# Designing a minibinder against a family 13 glycoside hydrolase

A phenylalanine on a surface loop offers a broad, nonpolar ring to any protein that approaches this site. Nearby loops supply a tryptophan, a glycine and several charged side chains. The target is a glycoside hydrolase of family 13 from Verrucomicrobiota, possibly a single domain of it.

Target sequence: MTIPTHNSLVAPGARLEAKTTIKPVNFLCVVSKATSVSLVGDFNGWDTQSHPMRRHHDGSWQLAVPLRPGAQLYQFHVDGEPVNDPRAQGLARNCFGDKVSLIFVG

The binder is a 68-residue minibinder with two helices joined by a loop.

Starting sequence: RRRRERERERERLRRRYQARFEEYKRDRFRELLADGPLSEEEYRAELEMFDRQFENMFDVRMARMAAQ

Backbone model:
Amino acid sequence: MTIPTHNSLVAPGARLEAKTTIKPVNFLCVVSKATSVSLVGDFNGWDTQSHPMRRHHDGSWQLAVPLRPGAQLYQFHVDGEPVNDPRAQGLARNCFGDKVSLIFVG
Amino acid sequence: RRRRERERERERLRRRYQARFEEYKRDRFRELLADGPLSEEEYRAELEMFDRQFENMFDVRMARMAAQ
């Protein structure tokens, strides 16, 4: 068996189905006077454009995202500013040393 | 001249954050492999995601520093 040089633990496709248990996670962001809110995190490569949240008439911003189990780091981007979720289960530092929101997906 | 100094500082910061990001990638792959090996497709997808992740995070950090 030939293993690619950038990994020594990769095996052909045998375990794909076993690790794909995902759960929908609902994110809620309540901010005053925002014109746009997006969700960023490990699950989307911290891309500020791929997960726009939807504004509801009560002023909240919401989005459901299917996530893998385990620890997930995330933030909201409110009109271009990174903002932590005040309702997060915890905080952790990303590799740049910034404190970001933490959720454990069970 | 001053723009050149800012470009040099940006490149120095990029190298520093890149080194930290490589350690983060190692830790993330260790976590991903806890359930067993990845397929080649999964591995490539994770590498592409990490590359985008670094650029996204770095761009945000630099934009915030410039605004301050």

All structures and binding effects described here are computed, and none has been measured.

At the start, binder Y17, F54, M57, F58 and R61 gather around that phenylalanine, target F96. The binder's first helix also meets target C95 and D42, while its second runs across target N44, G45 and W46 toward H77 and P82. Each variant is made from the running best, initially the starting design, and compared with it. Mutations always refer to the binder.

## Y24S/E42N

Y24S/E42N is far less likely to bind, by the model. In the first helix, binder Y24 hydrogen-bonds to target D42 and rests against target C95, whereas E42 in the second helix has no consistent partner. Serine keeps a hydroxyl but probably lacks the reach to replace tyrosine. The variant cannot be placed reliably, however, and neither mutation is tested alone.

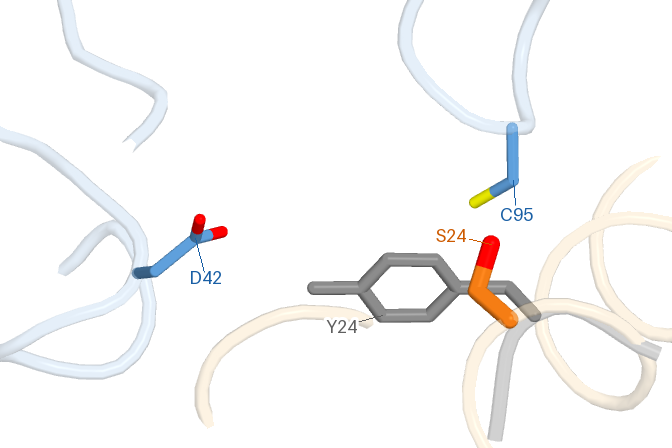
Binder Y24S near target D42 and C95, with the variant laid onto the earlier pose, the old side chain in gray, the new one in orange and target residues in blue. In every panel, a dashed line is a polar contact in that particular model; the text follows the consensus of the predictions, so the two can differ.

## F21I/E46W

This pair is computed to be strongly unfavorable. Beforehand, binder F21 lies against target C95, and binder E46 only grazes target R68. No dependable arrangement emerges afterward, so the cost could come from losing the flat ring, adding a bulky indole, or both.

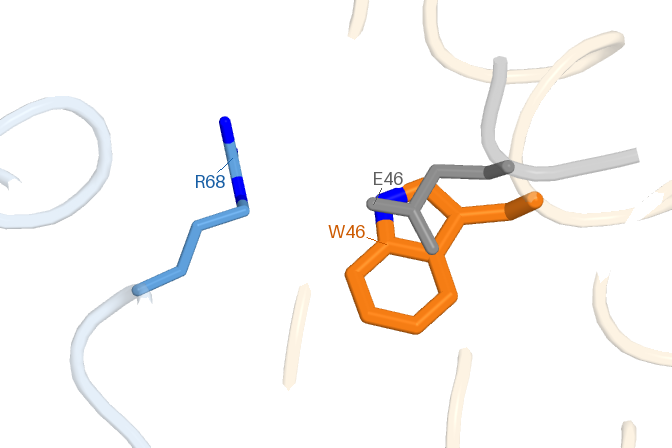
Binder E46W beside target R68.

## Y43R/F58L

Y43R/F58L leaves predicted affinity about the same and is not kept. Binder position 43 has no steady contact with either side chain, and leucine at 58 still meets target F96. As the binder shifts, its R28 gains a salt bridge to target D42, while its F54 packing and R61 hydrogen bond with target F96 disappear. These changes may offset one another.

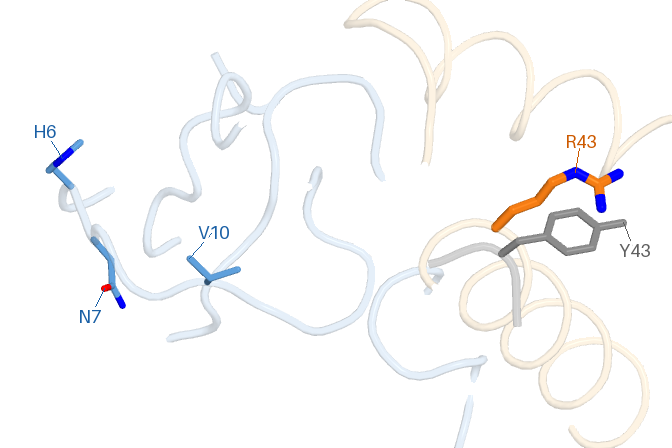
Binder Y43R with target H6, N7 and V10.

## M49T/R52Q

These second-helix mutations are expected to reduce affinity. Binder M49 covers target N44 and G45, and binder R52 brushes the same glycine. The variant has no trustworthy pose, but short, branched threonine plausibly covers this stretch less well than methionine, and it is also less suited to a helix.

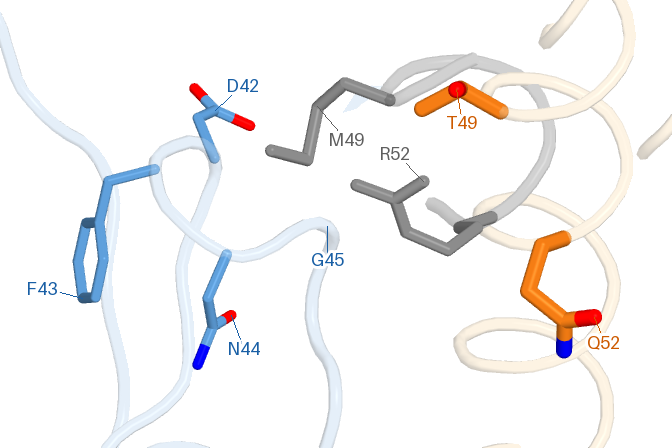
Binder M49T/R52Q with target D42, F43, N44 and G45.

## E40D/N56R

By the model, E40D/N56R is less likely to bind. Binder R56 preserves the asparagine's hydrogen bond to the target G45 backbone and adds a salt bridge to target D47, but gives up packing against target W46. Binder position 40 stays out of contact. The pose shifts, bringing binder L32 to target R68 and parting binder V60 from target H77. The new charge pair may not repay the lost packing.

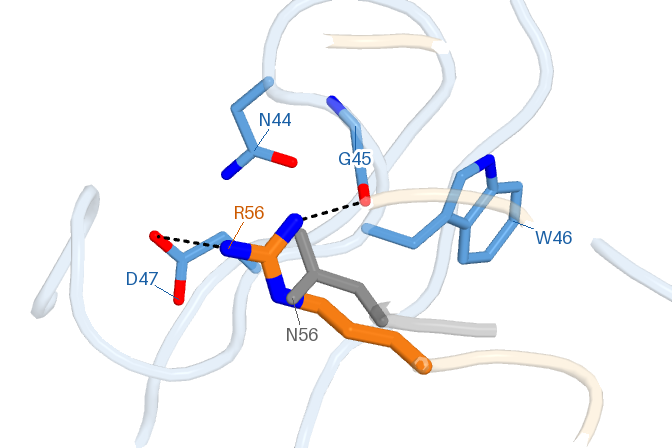
Binder N56R with target N44, G45, W46 and D47.

## M57F/F58M

Swapping these neighbors is computed to be highly unfavorable. Binder M57 fits among target W46, N94 and F96, with binder F58 also touching that phenylalanine. A rigid ring may not fit where flexible methionine does, although no reliable complex is available to confirm this.

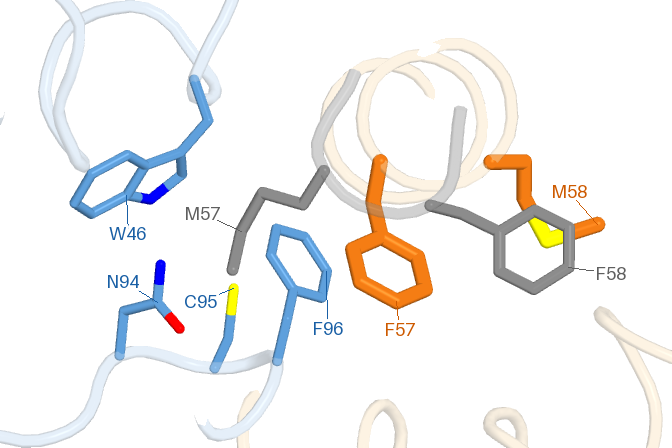
Binder M57F/F58M with target W46, N94, C95 and F96.

## M49F/Q53M

M49F/Q53M is expected to enhance affinity greatly and becomes the running best. In a shifted pose, binder F49 retains the contacts with target N44 and G45 and also reaches target H6. Binder M53 lies against target G45 and W46, as the glutamine does, and adds target D42.

Because glycine has no side chain, it leaves the loop's backbone open to close packing. An aromatic ring and a pliable, nonpolar methionine probably cover this surface and the adjacent tryptophan better than the original pair. Their separate contributions are unknown.

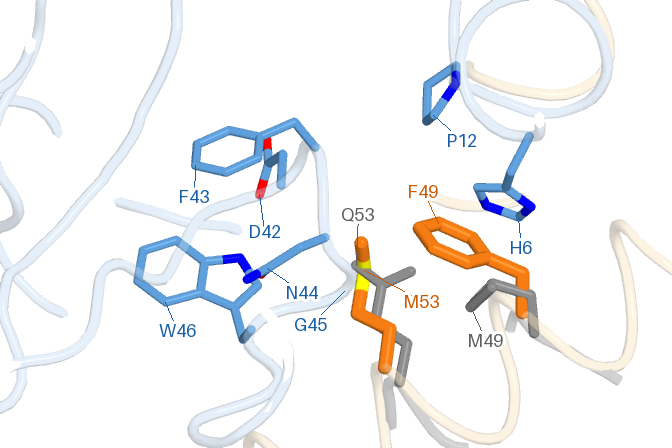
Binder M49F/Q53M near target H6, D42, N44, G45 and W46, with the old binder laid onto the new pose.

## D35E/E46Y

Added to M49F/Q53M, this pair is computed to be favorable and is carried forward. At the end of the first helix, binder D35 only skims target R15 and A18, whereas the longer E35 forms a salt bridge with target R68. Binder E46 has no steady partner in the preceding design, but Y46 hydrogen-bonds to the target V10 backbone and lies against target V10 and P12.

The pose moves again, with binder V60 gaining target P82 and binder M57 losing target C95. Either mutation could help by extending the interface.

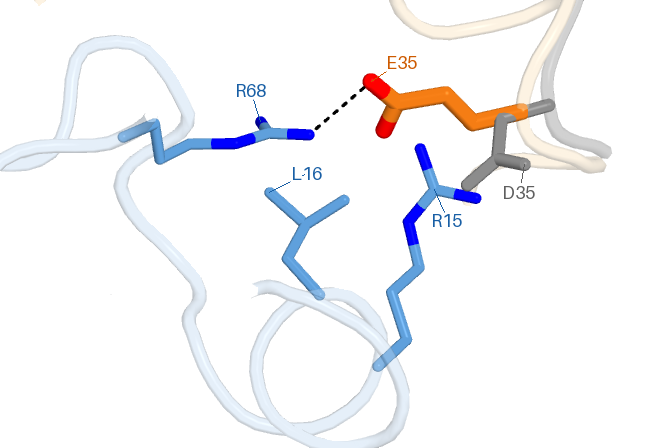
Binder D35E near target R15, L16 and R68, with the old binder laid onto the new pose.

## G36Q/F58L

Against the updated running best, G36Q/F58L is expected to reduce affinity. In the binder's loop, Q36 keeps the glycine's backbone hydrogen bond to target R15 and adds packing there, while binder L58 still touches target F96. Binder L38 loses target R15, but binder L32, F50 and M57 gain contacts. These exchanges do not readily explain the decline.

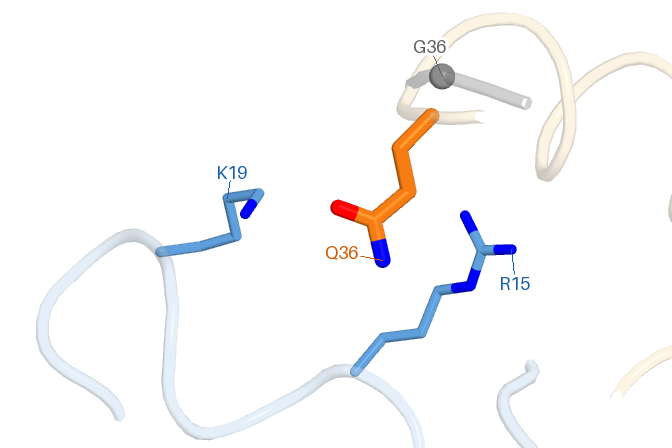
Binder G36Q with target R15 and K19.

## Y17A/D51A

The double alanine variant is less likely to bind, by the model. Binder A17 still touches target F96, with much less surface than tyrosine offers, and binder position 51 has no steady contact either way. In the shifted pose, binder M57 gains target C95 and binder R61 bonds to the target F96 backbone. However, binder Y24 loses its hydrogen bond to target D42, and binder V60 leaves target P82. The large ring at 17 may help seat the helices.

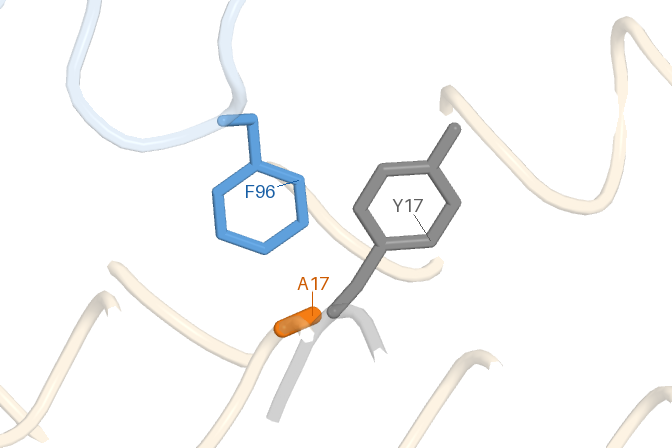
Binder Y17A beside target F96.

## R20I/G36Q

R20I/G36Q is computed to be roughly neutral, so the running best stands. Binder R20 makes only glancing contact around target C95, while I20 settles against it. Binder Q36 rests on target R15 but lacks the glycine's hydrogen bond. Elsewhere, binder F21 and F50 gain packing as F58 and V60 lose some, suggesting an even trade.

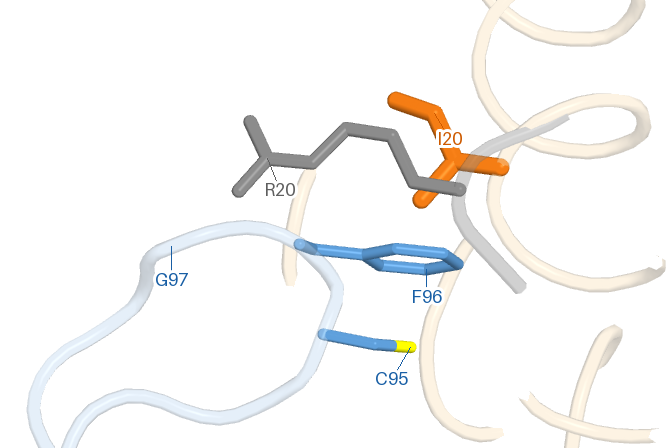
Binder R20I with target C95, F96 and G97.

## E42D/R52I

A reduction in affinity is expected from E42D/R52I. Binder E42, uninvolved at the start, now lies along target R15 and forms a salt bridge with it. Aspartate keeps the charge but loses the contact, probably because it is one carbon shorter. Binder position 52 stays marginal, grazing target I3 and L9 instead of G45. Binder F49 also gains target V10, while binder V60 loses target P82.

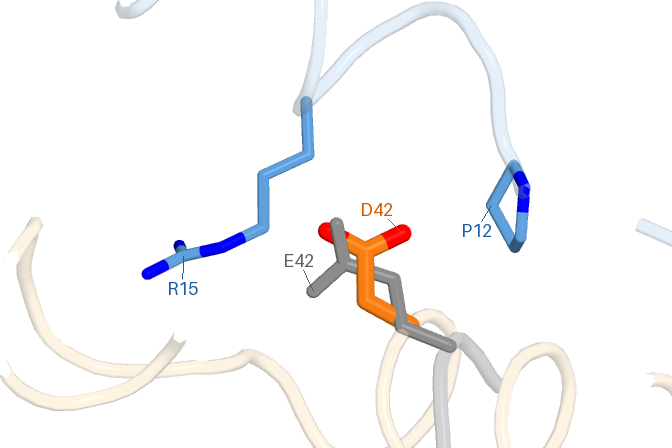
Binder E42D with target P12 and R15.

## E42V/N56E

The model makes E42V/N56E much less likely to bind. Valine cannot replace the salt bridge to target R15. Glutamate cannot donate a hydrogen bond to the target G45 backbone as binder N56 may, and it would bring negative charge near target D47. Both explanations are inferences, since the variant's placement is uncertain.

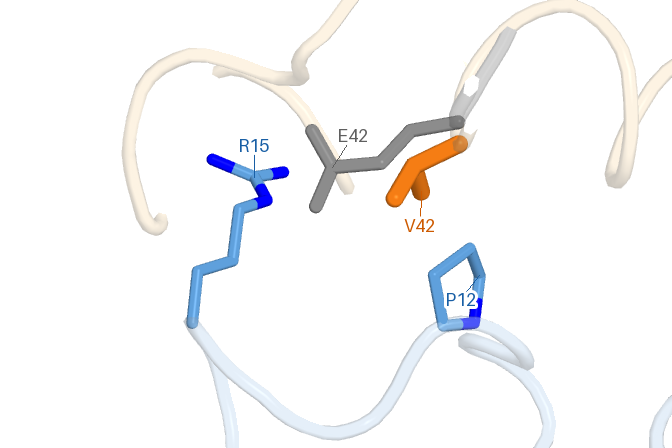
Binder E42V near target P12 and R15, with the variant laid onto the earlier pose.

## F21R/M53Y

F21R/M53Y is computed to be very unfavorable. In the running best, binder F21 contacts target C95, and binder M53 covers target G45 and W46. With no credible pose to inspect, plausible causes are a charge at a nonpolar contact and a stiff ring crowding the loop.

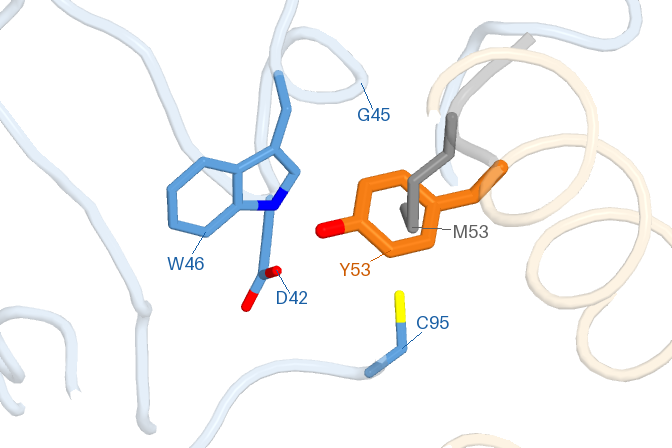
Binder M53Y with target D42, G45, W46 and C95.

## Y17R/F49R

Introducing these arginines is expected to reduce affinity sharply. Binder R17 keeps contact with target F96 and adds a hydrogen bond to its backbone. Binder R49 abandons the ring's packing on target N44 and G45 and scarcely reaches target D42 and F43. The pose shifts, adding contacts for binder N56 and M57 but breaking binder Y24's hydrogen bond to target D42. Lost cover over the glycine loop may be the larger cost.

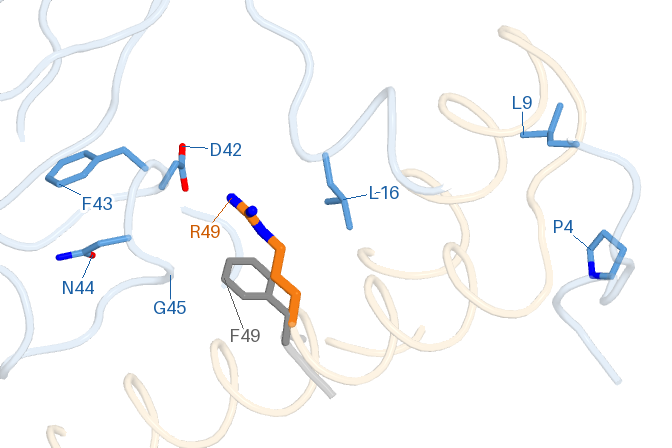
Binder F49R with target residues including D42, F43, N44 and G45.

## F49Y/F54V

This variant is far less likely to bind, by the model. It adds a hydroxyl to the ring over target N44 and G45 and shrinks a side chain that meets target F96. No convincing pose results, so a poorly accommodated hydroxyl cannot be distinguished from lost aromatic packing.

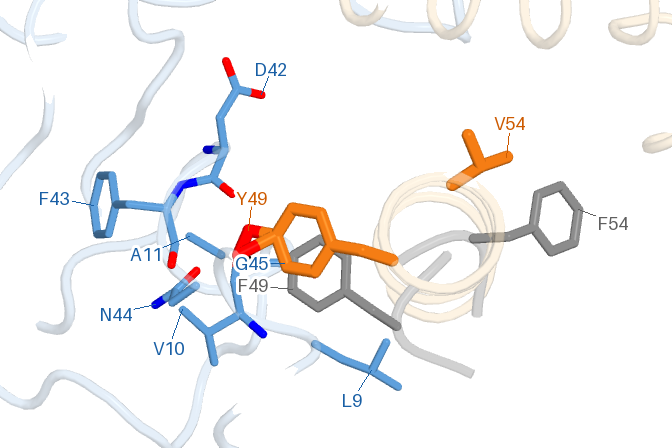
Binder F49Y/F54V with target residues including L9, V10, N44 and G45.

## M49F/Q53M/D35E/E46Y

The best design overall combines M49F/Q53M with D35E/E46Y and is predicted to be far more likely to bind than the starting design.

Final sequence: RRRRERERERERLRRRYQARFEEYKRDRFRELLAEGPLSEEEYRAYLEFFDRMFENMFDVRMARMAAQ

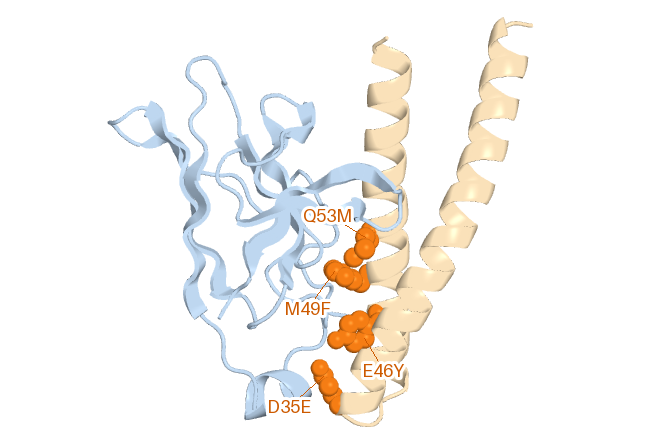
The final complex, with the target in pale blue, the binder in pale orange and the side chains changed from the start as orange spheres.

The predictions favor nonpolar cover over the target's loops. Binder F49 and M53 cover target N44 to W46, flexible binder M57 lies between target W46 and F96, and the binder's aromatic Y17, F21, Y24, F54 and F58 surround target C95 and F96. Around this core, they favor polar groups with enough reach: binder E35 and E42 for target R68 and R15, binder Y24 for target D42, and binder Y46 and N56 for the backbone of target V10 and G45.

Because the mutations come in pairs, advice on single positions is tentative. The predictions weigh against threonine, arginine or tyrosine at binder position 49, rings at 53 or 57, charge at 56, shorter side chains at 42, and removal of the rings at 17, 21, 24 or 54. They favor new polar contacts where the existing packing is largely preserved.